# Fitting an antibody to a charged face of RaiA

The surface this antibody covers is mostly helical and rich in lysine and arginine, with a hydrophobic patch and a short loop alongside. It belongs to RaiA, a ribosome-associated translation inhibitor from a Rhodothermales bacterium.

Target sequence: MHIQITARHFHASDRLHEYARKKLQRLERFYDGITGIEVILTKEGQPTTNSVEMNASVHRQQLVAHAEGQTHEEAVDECVDRLKRQVVKYKDKLREKR

Starting antibody Fv: VH: QVQLQESGPGLVAPSQSLSITCTVSGFSLTDYSVNWVRQPPGKGLEWLGMISETGSTDYNSALKSRLSISKDNSKSQVFLKMNSLHTDDTARYYCARQDFGALDYWGQGTTLTVSS VL: DIVLTQSPASLSASVGETVTITCRASGNIEDILAWYQQKQGKSPQLLVYYTSNLADGVPSRFSGSGSGTQYSLKINSLQPEDFGSYYCQHGDDYPYTFGGGTKLEIK

A model of the two together, with the target as the first chain:
């Protein structure tokens, strides 16, 4: 699985990159059907917000989650939680198409 | 249909090694992780370890020095090896398929008795 | 390693009653908690995964709930086939662990 993490409008620390990477590796263990995850970390706005967008590639589609938080770590955690719920729903749709 | 079936030696002497084979059908070992779980007579479930679809392994922290899990994807087989057996290792041994951090299909288990 | 503490260890109830079994984790497990039923002499069977999702073929009288470190399995209107042992299990990270079990007996 390929994990790509990009920071926009700020420089993400090595610690933030490692935090996100560890959380995404756990998401991969949750659902083996994820082939790649693109993460966009953004800090911008008035007032400044910490936002995260995650795009997880699965068979024949992509699952997208977005979250904001008081820190990027909080936003990462919420995005991962949203993706977990989406992969469960995605798998249920595959079962229904039998 | 998804099926898992364990086979093992049944009876083994202390200090010997255990080797159990899990044969799976209805799914590919390249798509799913497989876990090993044991249950001593009259006791609860104890997780032993797993092998991922890519071949990565993780083990029970207290047992990891004695455990080895491997697989043969082409034969649809997962192998559990445990060294230096004790009478406390007497249990029913299960393999199970992993999905969403849970174990959705289980084999019927094979009993190991460690006795002198 | 995460320790799962189940309560109660054993429970007696009558057919038609509603029971709740709890599972407390020693740390946050990100809602990745499963419940299993094991009847005497049989393999465990998955009931609930990801806290509240029923496995295929599980009757709707079973329900799971919780978050963080506190989780519950509820069985409404107990049936004769519901008696047996119940286990929780976390799947957030390795090693996975099981709770100590709850034996549900007919009163």
């Amino acid at each position: 699985m390929h994990i790509q993490i990009t920071a926009r409008h700020f420089h993400a620390s090595d610690r933030l990159h490692e935090y996100a990477r560890k959380k995404l590796q756990r998401l991969e263990r949750f659902y083996d059907g994820i082939t790649g995850i693109e993460v966009i970390l953004t800090k911008e706005g008035q007032p400044t917000t910490n936002s995260v967008e995650m795009n997880a590639s699965v068979h024949r589609q992509q699952l997208v989650a977005h979250a904001e938080g008081q820190t990027h770590e909080e936003a990462v955690d919420e995005c991962v939680d949203r993706l977990k719920r989406q992969v469960v729903k995605y798998k249920d749709k595959l079962r229904e198409k039998r | 249909q998804v099926q898992l079936q364990e086979s093992g030696p049944g009876l083994v002497a202390p200090s010997q090694s255990l080797s159990i084979t899990c044969t799976v059908s209805g799914f590919s070992l390249t798509d799913y992780s497989v876990n090993w779980v044991r249950q001593p007579p009259g006791k609860g479930l104890e997780w032993l370890g797993m092998i991922s679809e890519t071949g990565s392994t993780d083990y029970n922290s207290a047992l990891k020095s004695r455990l080895s899990i491997s697989k043969d994807n082409s034969k649809s087989q997962v192998f559990l090896k445990m060294n230096s057996l004790h009478t406390d290792d007497t249990a029913r041994y299960y393999c199970a398929r992993q999905d969403f951090g849970a174990l959705d299909y289980w084999g019927q288990g094979t009993t190991l008795t460690v006795s002198s | 390693d995460i320790v799962l503490t189940q309560s109660p260890a054993s429970l007696s109830a009558s057919v038609g009653e509603t029971v709740t079994i709890t599972c407390r984790a020693s740390g946050n497990i990100e809602d990745i908690l499963a419940w299993y039923q094991q009847k005497q002499g049989k393999s465990p069977q998955l009931l609930v995964y990801y806290t509240s999702n029923l496995a295929d073929g599980v009757p709707s009288r079973f329900s799971g709930s919780g978050s963080g470190t506190q989780y519950s399995l509820k069985i409404n209107s107990l049936q004769p086939e519901d008696f047996g042992s119940y286990y929780c299990q976390h799947g957030d990270d390795y090693p996975y662990t099981f709770g100590g079990g709850t034996k549900l007996e007919i009163k």

Numbering runs sequentially along each chain, rather than by an antibody scheme. Antibody residues are marked heavy or light, and the rest are the target's. All structures and outcomes here are model predictions, untested by experiment. Each design edits the baseline, meaning the best design up to that point.

## 1. Heavy D99E + light I32V

Heavy Asp99, in CDR-H3, forms a salt bridge with Lys91. Light Ile32, in CDR-L1, rests against Phe30 and Lys84. Is this pair predicted to bind more strongly, more weakly or the same?

Result: More strongly, and it becomes the baseline. Heavy Glu99 keeps Lys91 and also reaches Arg95, while light Val32 touches only Phe30. Glutamate's extra reach plausibly helps, though either edit could contribute.

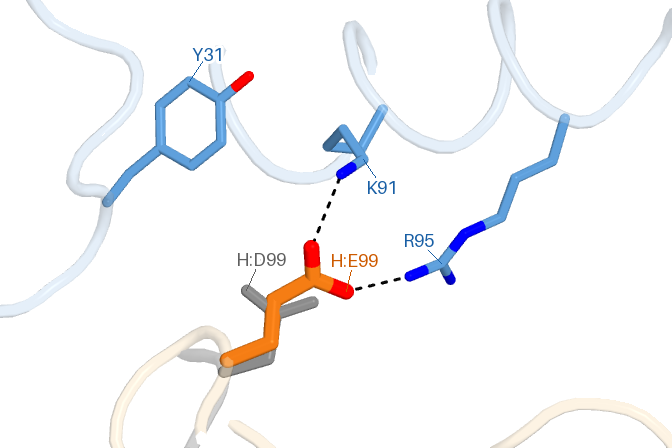
Heavy D99E near Tyr31, Lys91 and Arg95, with the old side chain gray, the new one orange and target residues blue. These views use one predicted model apiece and draw its polar contacts as dashes; the discussion ignores those that don't recur across predictions.

## 2. Heavy E99S

Heavy Glu99 pairs with Lys91 and Arg95. What does serine here do to the predicted strength of the complex?

Result: Weakens it greatly, so the baseline stands. No reliable binding pose emerges. Short, neutral serine cannot form salt bridges, which probably explains the loss.

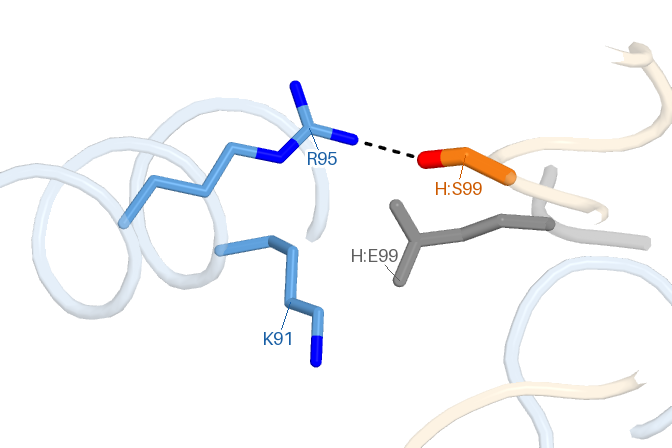
Heavy E99S with Lys91 and Arg95.

## 3. Light D93S

Light Asp93, in CDR-L3, makes salt bridges with Arg26 and Arg29. Is the serine variant a predicted improvement?

Result: No, a large step backward, and it is dropped. The model cannot settle on a complex. These arginines sit one helical turn apart and seem to need a negative partner.

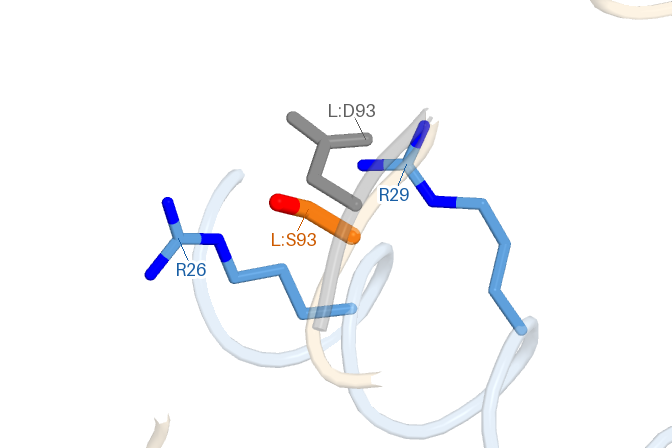
Light D93S with Arg26 and Arg29.

## 4. Heavy D31F + heavy F100E

Heavy Asp31, in CDR-H1, only grazes Asp32. Heavy Phe100, in CDR-H3, nestles among Phe30, Tyr31, Val87, Val88 and Lys91, and its backbone hydrogen-bonds to that of Phe30. By the model's estimate, do these edits strengthen, weaken or preserve binding?

Result: They weaken it sharply and are discarded. The docking is uncertain. Burying a carboxylate in a largely hydrophobic pocket is the likelier problem, but the edits came together.

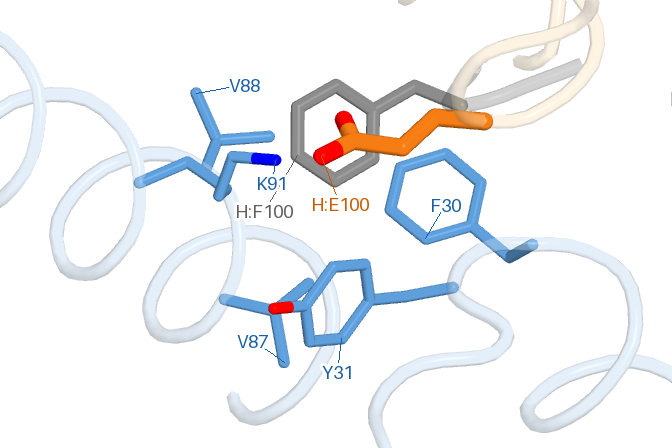
Heavy F100E, laid onto the earlier design's pose, with Phe30, Tyr31, Val87, Val88 and Lys91.

## 5. Heavy S33F + heavy F100R

Heavy Ser33, in CDR-H1, lightly brushes Asp32, and heavy Phe100 fills the pocket by Phe30. Is this variant predicted to be the better binder?

Result: No, far worse, and the baseline holds. No trustworthy pose is found. Arginine would put positive charge among hydrophobic groups and beside Lys91, while the new phenylalanine may crowd the target's loop.

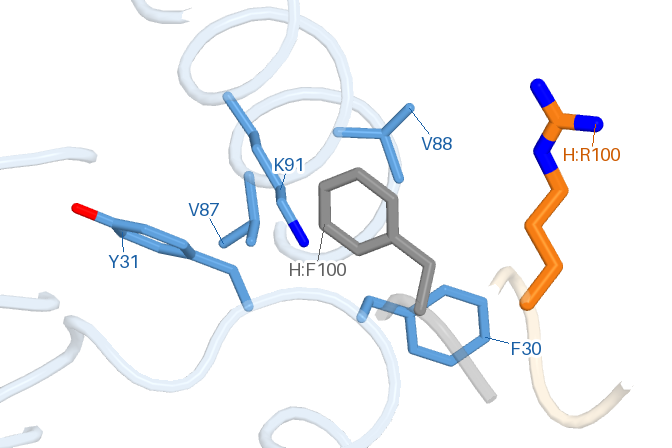
Heavy F100R with Phe30, Tyr31, Val87, Val88 and Lys91.

## 6. Heavy F100V + light E30K

Heavy Phe100 occupies the pocket, and light Glu30, in CDR-L1, pairs with Lys23. What is the predicted verdict on changing both?

Result: Strongly detrimental, so neither is kept. The binding arrangement is unresolved. Valine is hydrophobic but may underfill the pocket, and lysine would repel Lys23. Either could account for the drop.

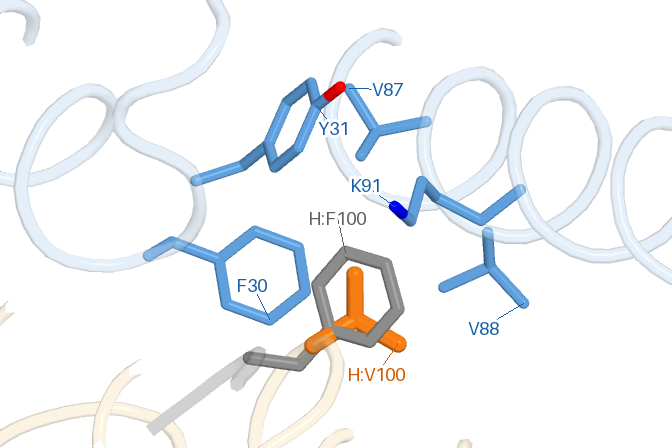
Heavy F100V with Phe30, Tyr31, Val87, Val88 and Lys91.

## 7. Light Y50R + light Y94G

Light Tyr50, in CDR-L2, lies against Phe30, Lys84 and Arg85 and hydrogen-bonds to Asp81. Light Tyr94, in CDR-L3, leans on Arg29. Should we expect a stronger binder, a weaker one or no change?

Result: A much weaker one, which is set aside. The model finds no convincing placement. Aromatic rings pack well along lysine and arginine side chains, so losing them probably hurts, as may adding charge near Lys84 and Arg85.

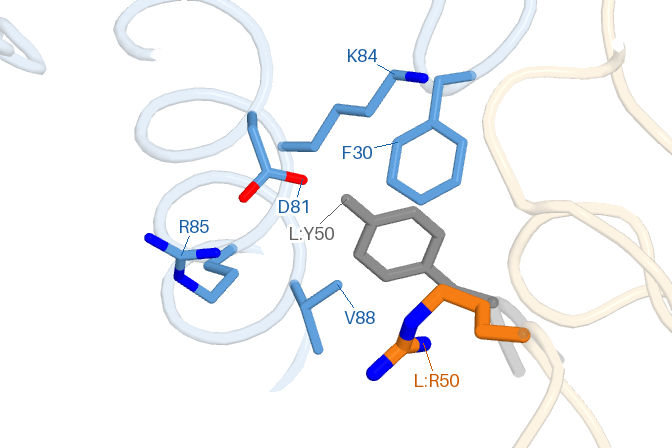
Light Y50R with Phe30, Asp81, Lys84, Arg85 and Val88.

## 8. Heavy G101D + light Y50N

Heavy Gly101, in CDR-H3, just skims Phe30, which light Tyr50 also contacts along with Asp81, Lys84 and Arg85. What do these edits do to the modelled strength of the complex?

Result: They weaken it severely, and the baseline stays. No dependable pose appears. Asparagine can hydrogen-bond but lacks tyrosine's broad face, and aspartate may fit poorly beside Phe30.

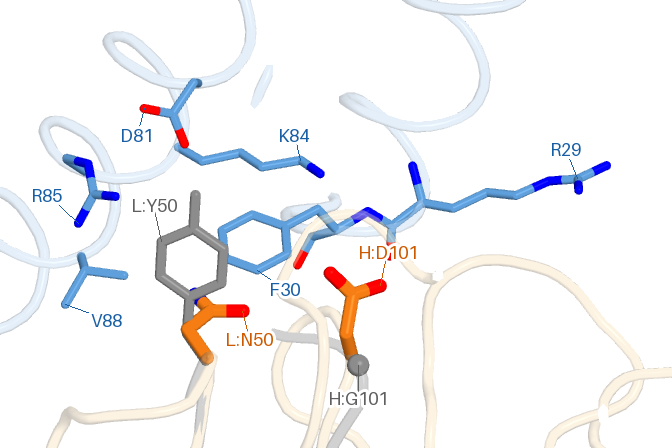
Light Y50N and heavy G101D, laid onto the earlier design's pose, with Arg29, Phe30, Asp81, Lys84, Arg85 and Val88.

## 9. Light D93Y + light Y94F

Light Asp93 pairs with Arg26 and Arg29, and light Tyr94 rests on Arg29. Is this variant a predicted improvement on the baseline?

Result: No, a major setback, and it is rejected. Its position on the target is uncertain. Since design 3 suffers from losing light Asp93 alone, the missing charge is the likely cause. The effect of light Y94F remains unknown.

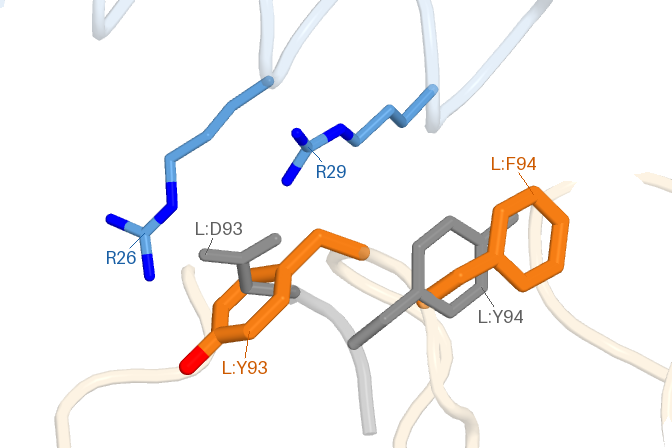
Light D93Y and Y94F with Arg26 and Arg29.

## 10. Heavy E53Q + light N53Y

Heavy Glu53, in CDR-H2, presses against the similarly charged Asp32. Light Asn53, in CDR-L2, hardly reaches Val88. Is this pair estimated to strengthen, weaken or preserve binding?

Result: Strengthen it, giving a new baseline. Heavy Gln53 stays against Asp32 and hydrogen-bonds to its backbone. Heavy Ser33 gains hydrogen bonds to Asp32 too, and light Tyr53 settles onto Val88. Relieved repulsion and added packing may both help.

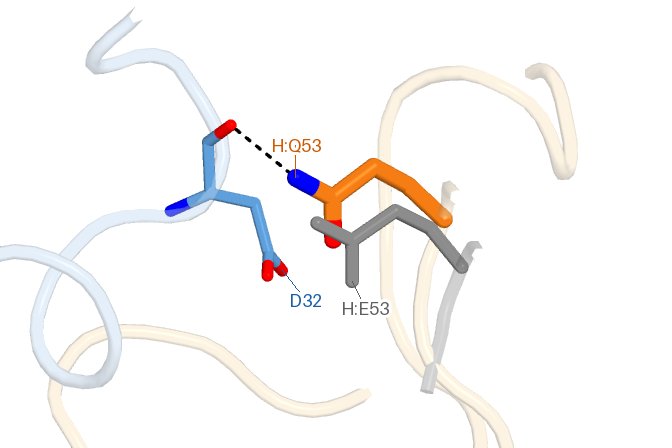
Heavy E53Q with Asp32.

## 11. Heavy S33Y + heavy F100Y

Heavy Ser33 now hydrogen-bonds to Asp32 through both backbone and side chain, and heavy Phe100 sits in its pocket. Is the double tyrosine variant predicted to bind better?

Result: No, much worse, so it is dropped. Heavy Tyr33 only grazes Arg29 and Asp32, and heavy Gln53 loses its hydrogen bond. Heavy Tyr100 keeps Phe30, Val88 and Lys91 but loses Tyr31 and Val87. Light Tyr49 gains contact with Val88, yet the extra bulk seems to disturb the loop, the pocket or both.

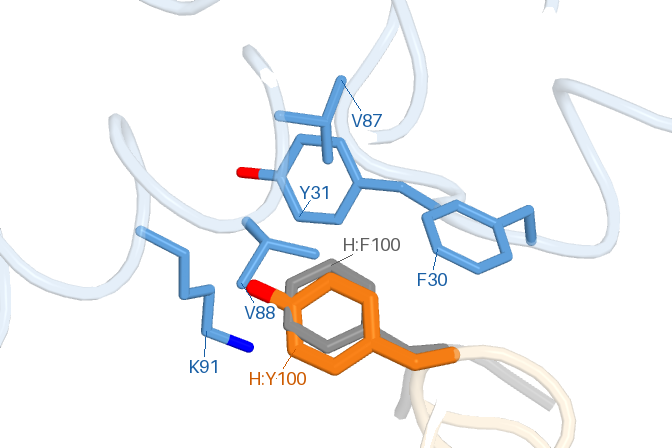
Heavy F100Y with Phe30, Tyr31, Val87, Val88 and Lys91.

## 12. Light D92W

Light Asp92, in CDR-L3, forms a salt bridge with Arg26. What is the computed verdict on tryptophan here?

Result: Detrimental, and the baseline is retained. Light Trp92 spreads over Arg26, Leu27, Phe30, Val80 and Lys84, and light Glu30 gains a salt bridge and a backbone hydrogen bond to Lys84. All that contact apparently fails to repay the lost charge pairing.

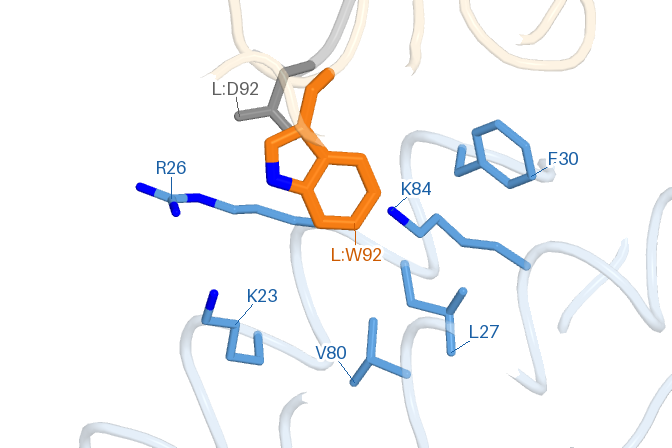
Light D92W with Lys23, Arg26, Leu27, Phe30, Val80 and Lys84.

## 13. Heavy Q53H

Heavy Gln53 lies against Asp32 and hydrogen-bonds to its backbone. Does histidine give stronger, weaker or unchanged predicted binding?

Result: Stronger, and this becomes the baseline. Heavy His53 keeps those contacts and adds a hydrogen bond to the Asp32 side chain. Its ring can donate to a carboxylate without bringing negative charge, which probably explains the gain.

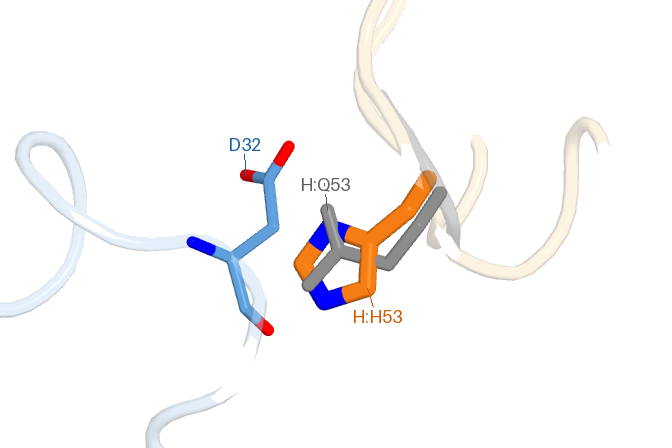
Heavy Q53H with Asp32.

## 14. Heavy D31L

Heavy Asp31 makes only glancing contact with Asp32. What does leucine do to the predicted strength of the complex?

Result: Nothing notable, so the aspartate stays. Heavy Leu31 is just as peripheral, which probably leaves its chemistry little to act on.

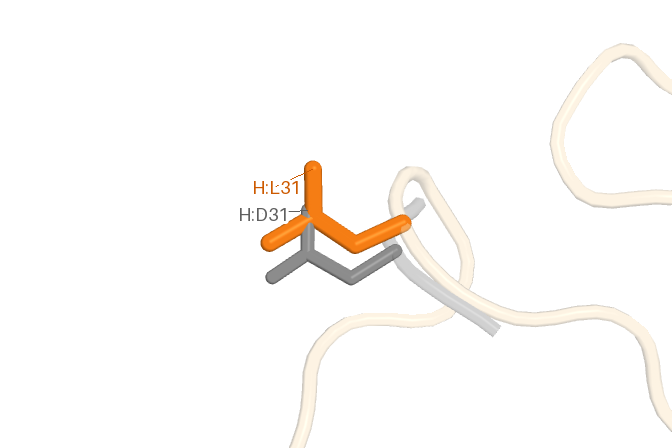
Heavy D31L, with no target residue close enough to be drawn.

## 15. Heavy H53E + heavy E99D

Heavy His53 hydrogen-bonds to Asp32, and heavy Glu99 bridges Lys91 and Arg95. Is restoring both starting residues a predicted improvement?

Result: No, a long step backward, and it is discarded. Heavy Glu53 trades the hydrogen bonds for repulsion with Asp32. Heavy Asp99 reaches only Lys91, which now also has the positive heavy Arg97 nearby. The earlier heavy-chain edits thus appear to matter, at least as a pair.

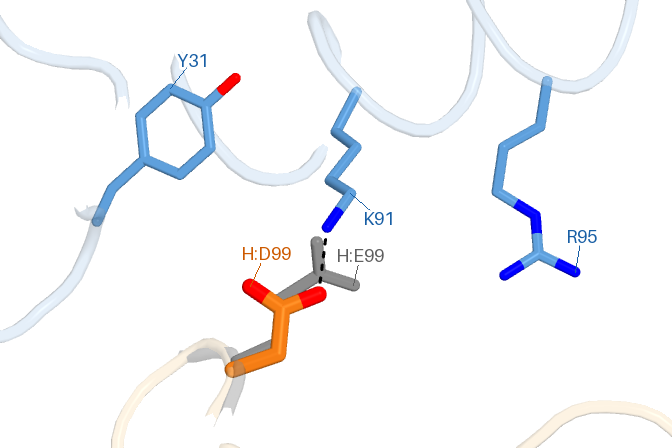
Heavy E99D with Tyr31, Lys91 and Arg95.

## 16. Light V32L + light D92G

Light Val32 touches Phe30, and in this baseline light Asp92 pairs with both Arg26 and Lys84. Does the model expect these edits to strengthen, weaken or preserve binding?

Result: Weaken it considerably, so neither is kept. Light Leu32 still touches Phe30, but light Gly92 scarcely meets Arg26, and light Asp93 loses its bridge to that arginine. Light Glu30 picks up Arg26 and Lys84, evidently without compensating. The lost acid fits design 12, though leucine may share the blame.

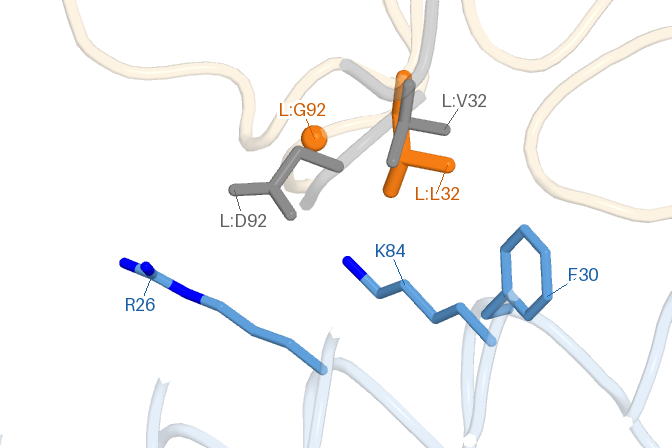
Light V32L and D92G with Arg26, Phe30 and Lys84.

## 17. Heavy S33R + heavy E99V

Heavy Ser33 hydrogen-bonds to Asp32, and heavy Glu99 pairs with Lys91 and Arg95. Is this variant predicted to be the better binder?

Result: No, worse, and the baseline stands. Heavy Arg33 forms salt bridges with Glu28 and Asp32 and hydrogen-bonds to the Arg29 backbone, while light Tyr49 gains Val88. However, heavy Val99 has no stable contact, and heavy His53 loses its hydrogen bonds. The losses seem to outweigh the gains, though the arginine's own effect is not isolated.

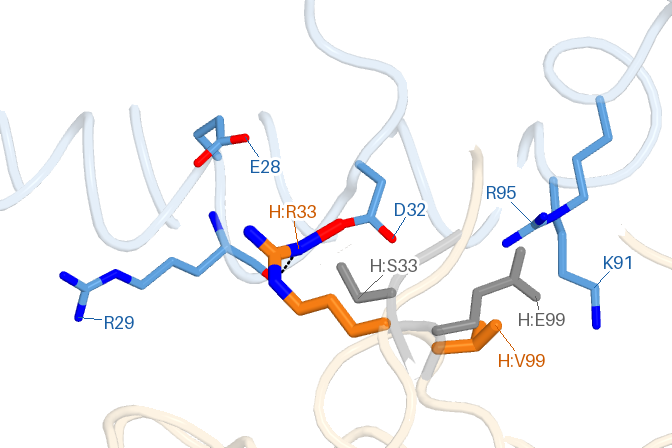
Heavy S33R and E99V with Glu28, Arg29, Asp32, Lys91 and Arg95.

## The best design

Design 13 is the best overall, carrying heavy E53H + heavy D99E + light I32V + light N53Y relative to the start. It is predicted to bind far better than the starting antibody, with moderate confidence in the modelled interface.

Final sequence: VH: QVQLQESGPGLVAPSQSLSITCTVSGFSLTDYSVNWVRQPPGKGLEWLGMISHTGSTDYNSALKSRLSISKDNSKSQVFLKMNSLHTDDTARYYCARQEFGALDYWGQGTTLTVSS VL: DIVLTQSPASLSASVGETVTITCRASGNIEDVLAWYQQKQGKSPQLLVYYTSYLADGVPSRFSGSGSGTQYSLKINSLQPEDFGSYYCQHGDDYPYTFGGGTKLEIK

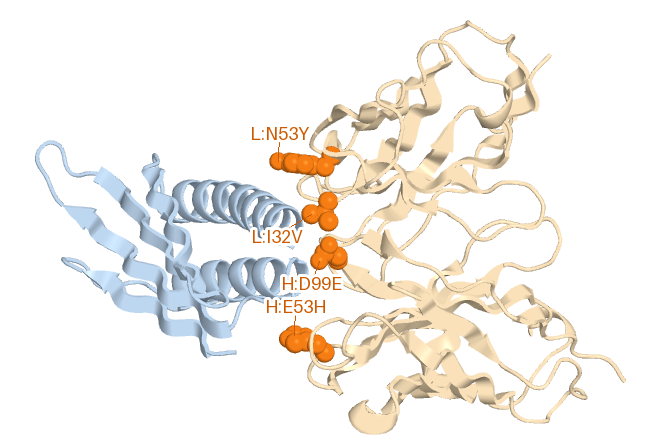
The whole final complex, with the target pale blue, the binder pale orange and side chains that differ from the start as orange spheres.

## What this target wants

The predictions favor acids placed against the target's basic residues: heavy Glu99 for Lys91 and Arg95, light Asp92 for Arg26 and Lys84, and light Asp93 for Arg26 and Arg29. Replacing any one of them alone with a neutral residue lowers predicted binding, even when packing grows. Light Glu30 pairs with Lys23 as well, on thinner evidence.

They also favor aromatic cover, with heavy Phe100 in the pocket around Phe30 and Val87, light Tyr50 across Lys84 and Arg85, light Tyr53 on Val88 and light Tyr94 on Arg29. These positions change only in paired edits, so their individual worth is less certain.

At Asp32, the preference is for hydrogen-bond donors, namely heavy His53 and a small heavy Ser33. The predictions argue against an acid at heavy 53 and against trading salt bridges for bulk. More tentatively, they discourage large residues at heavy 33 and any replacement of heavy Phe100, especially a charged one.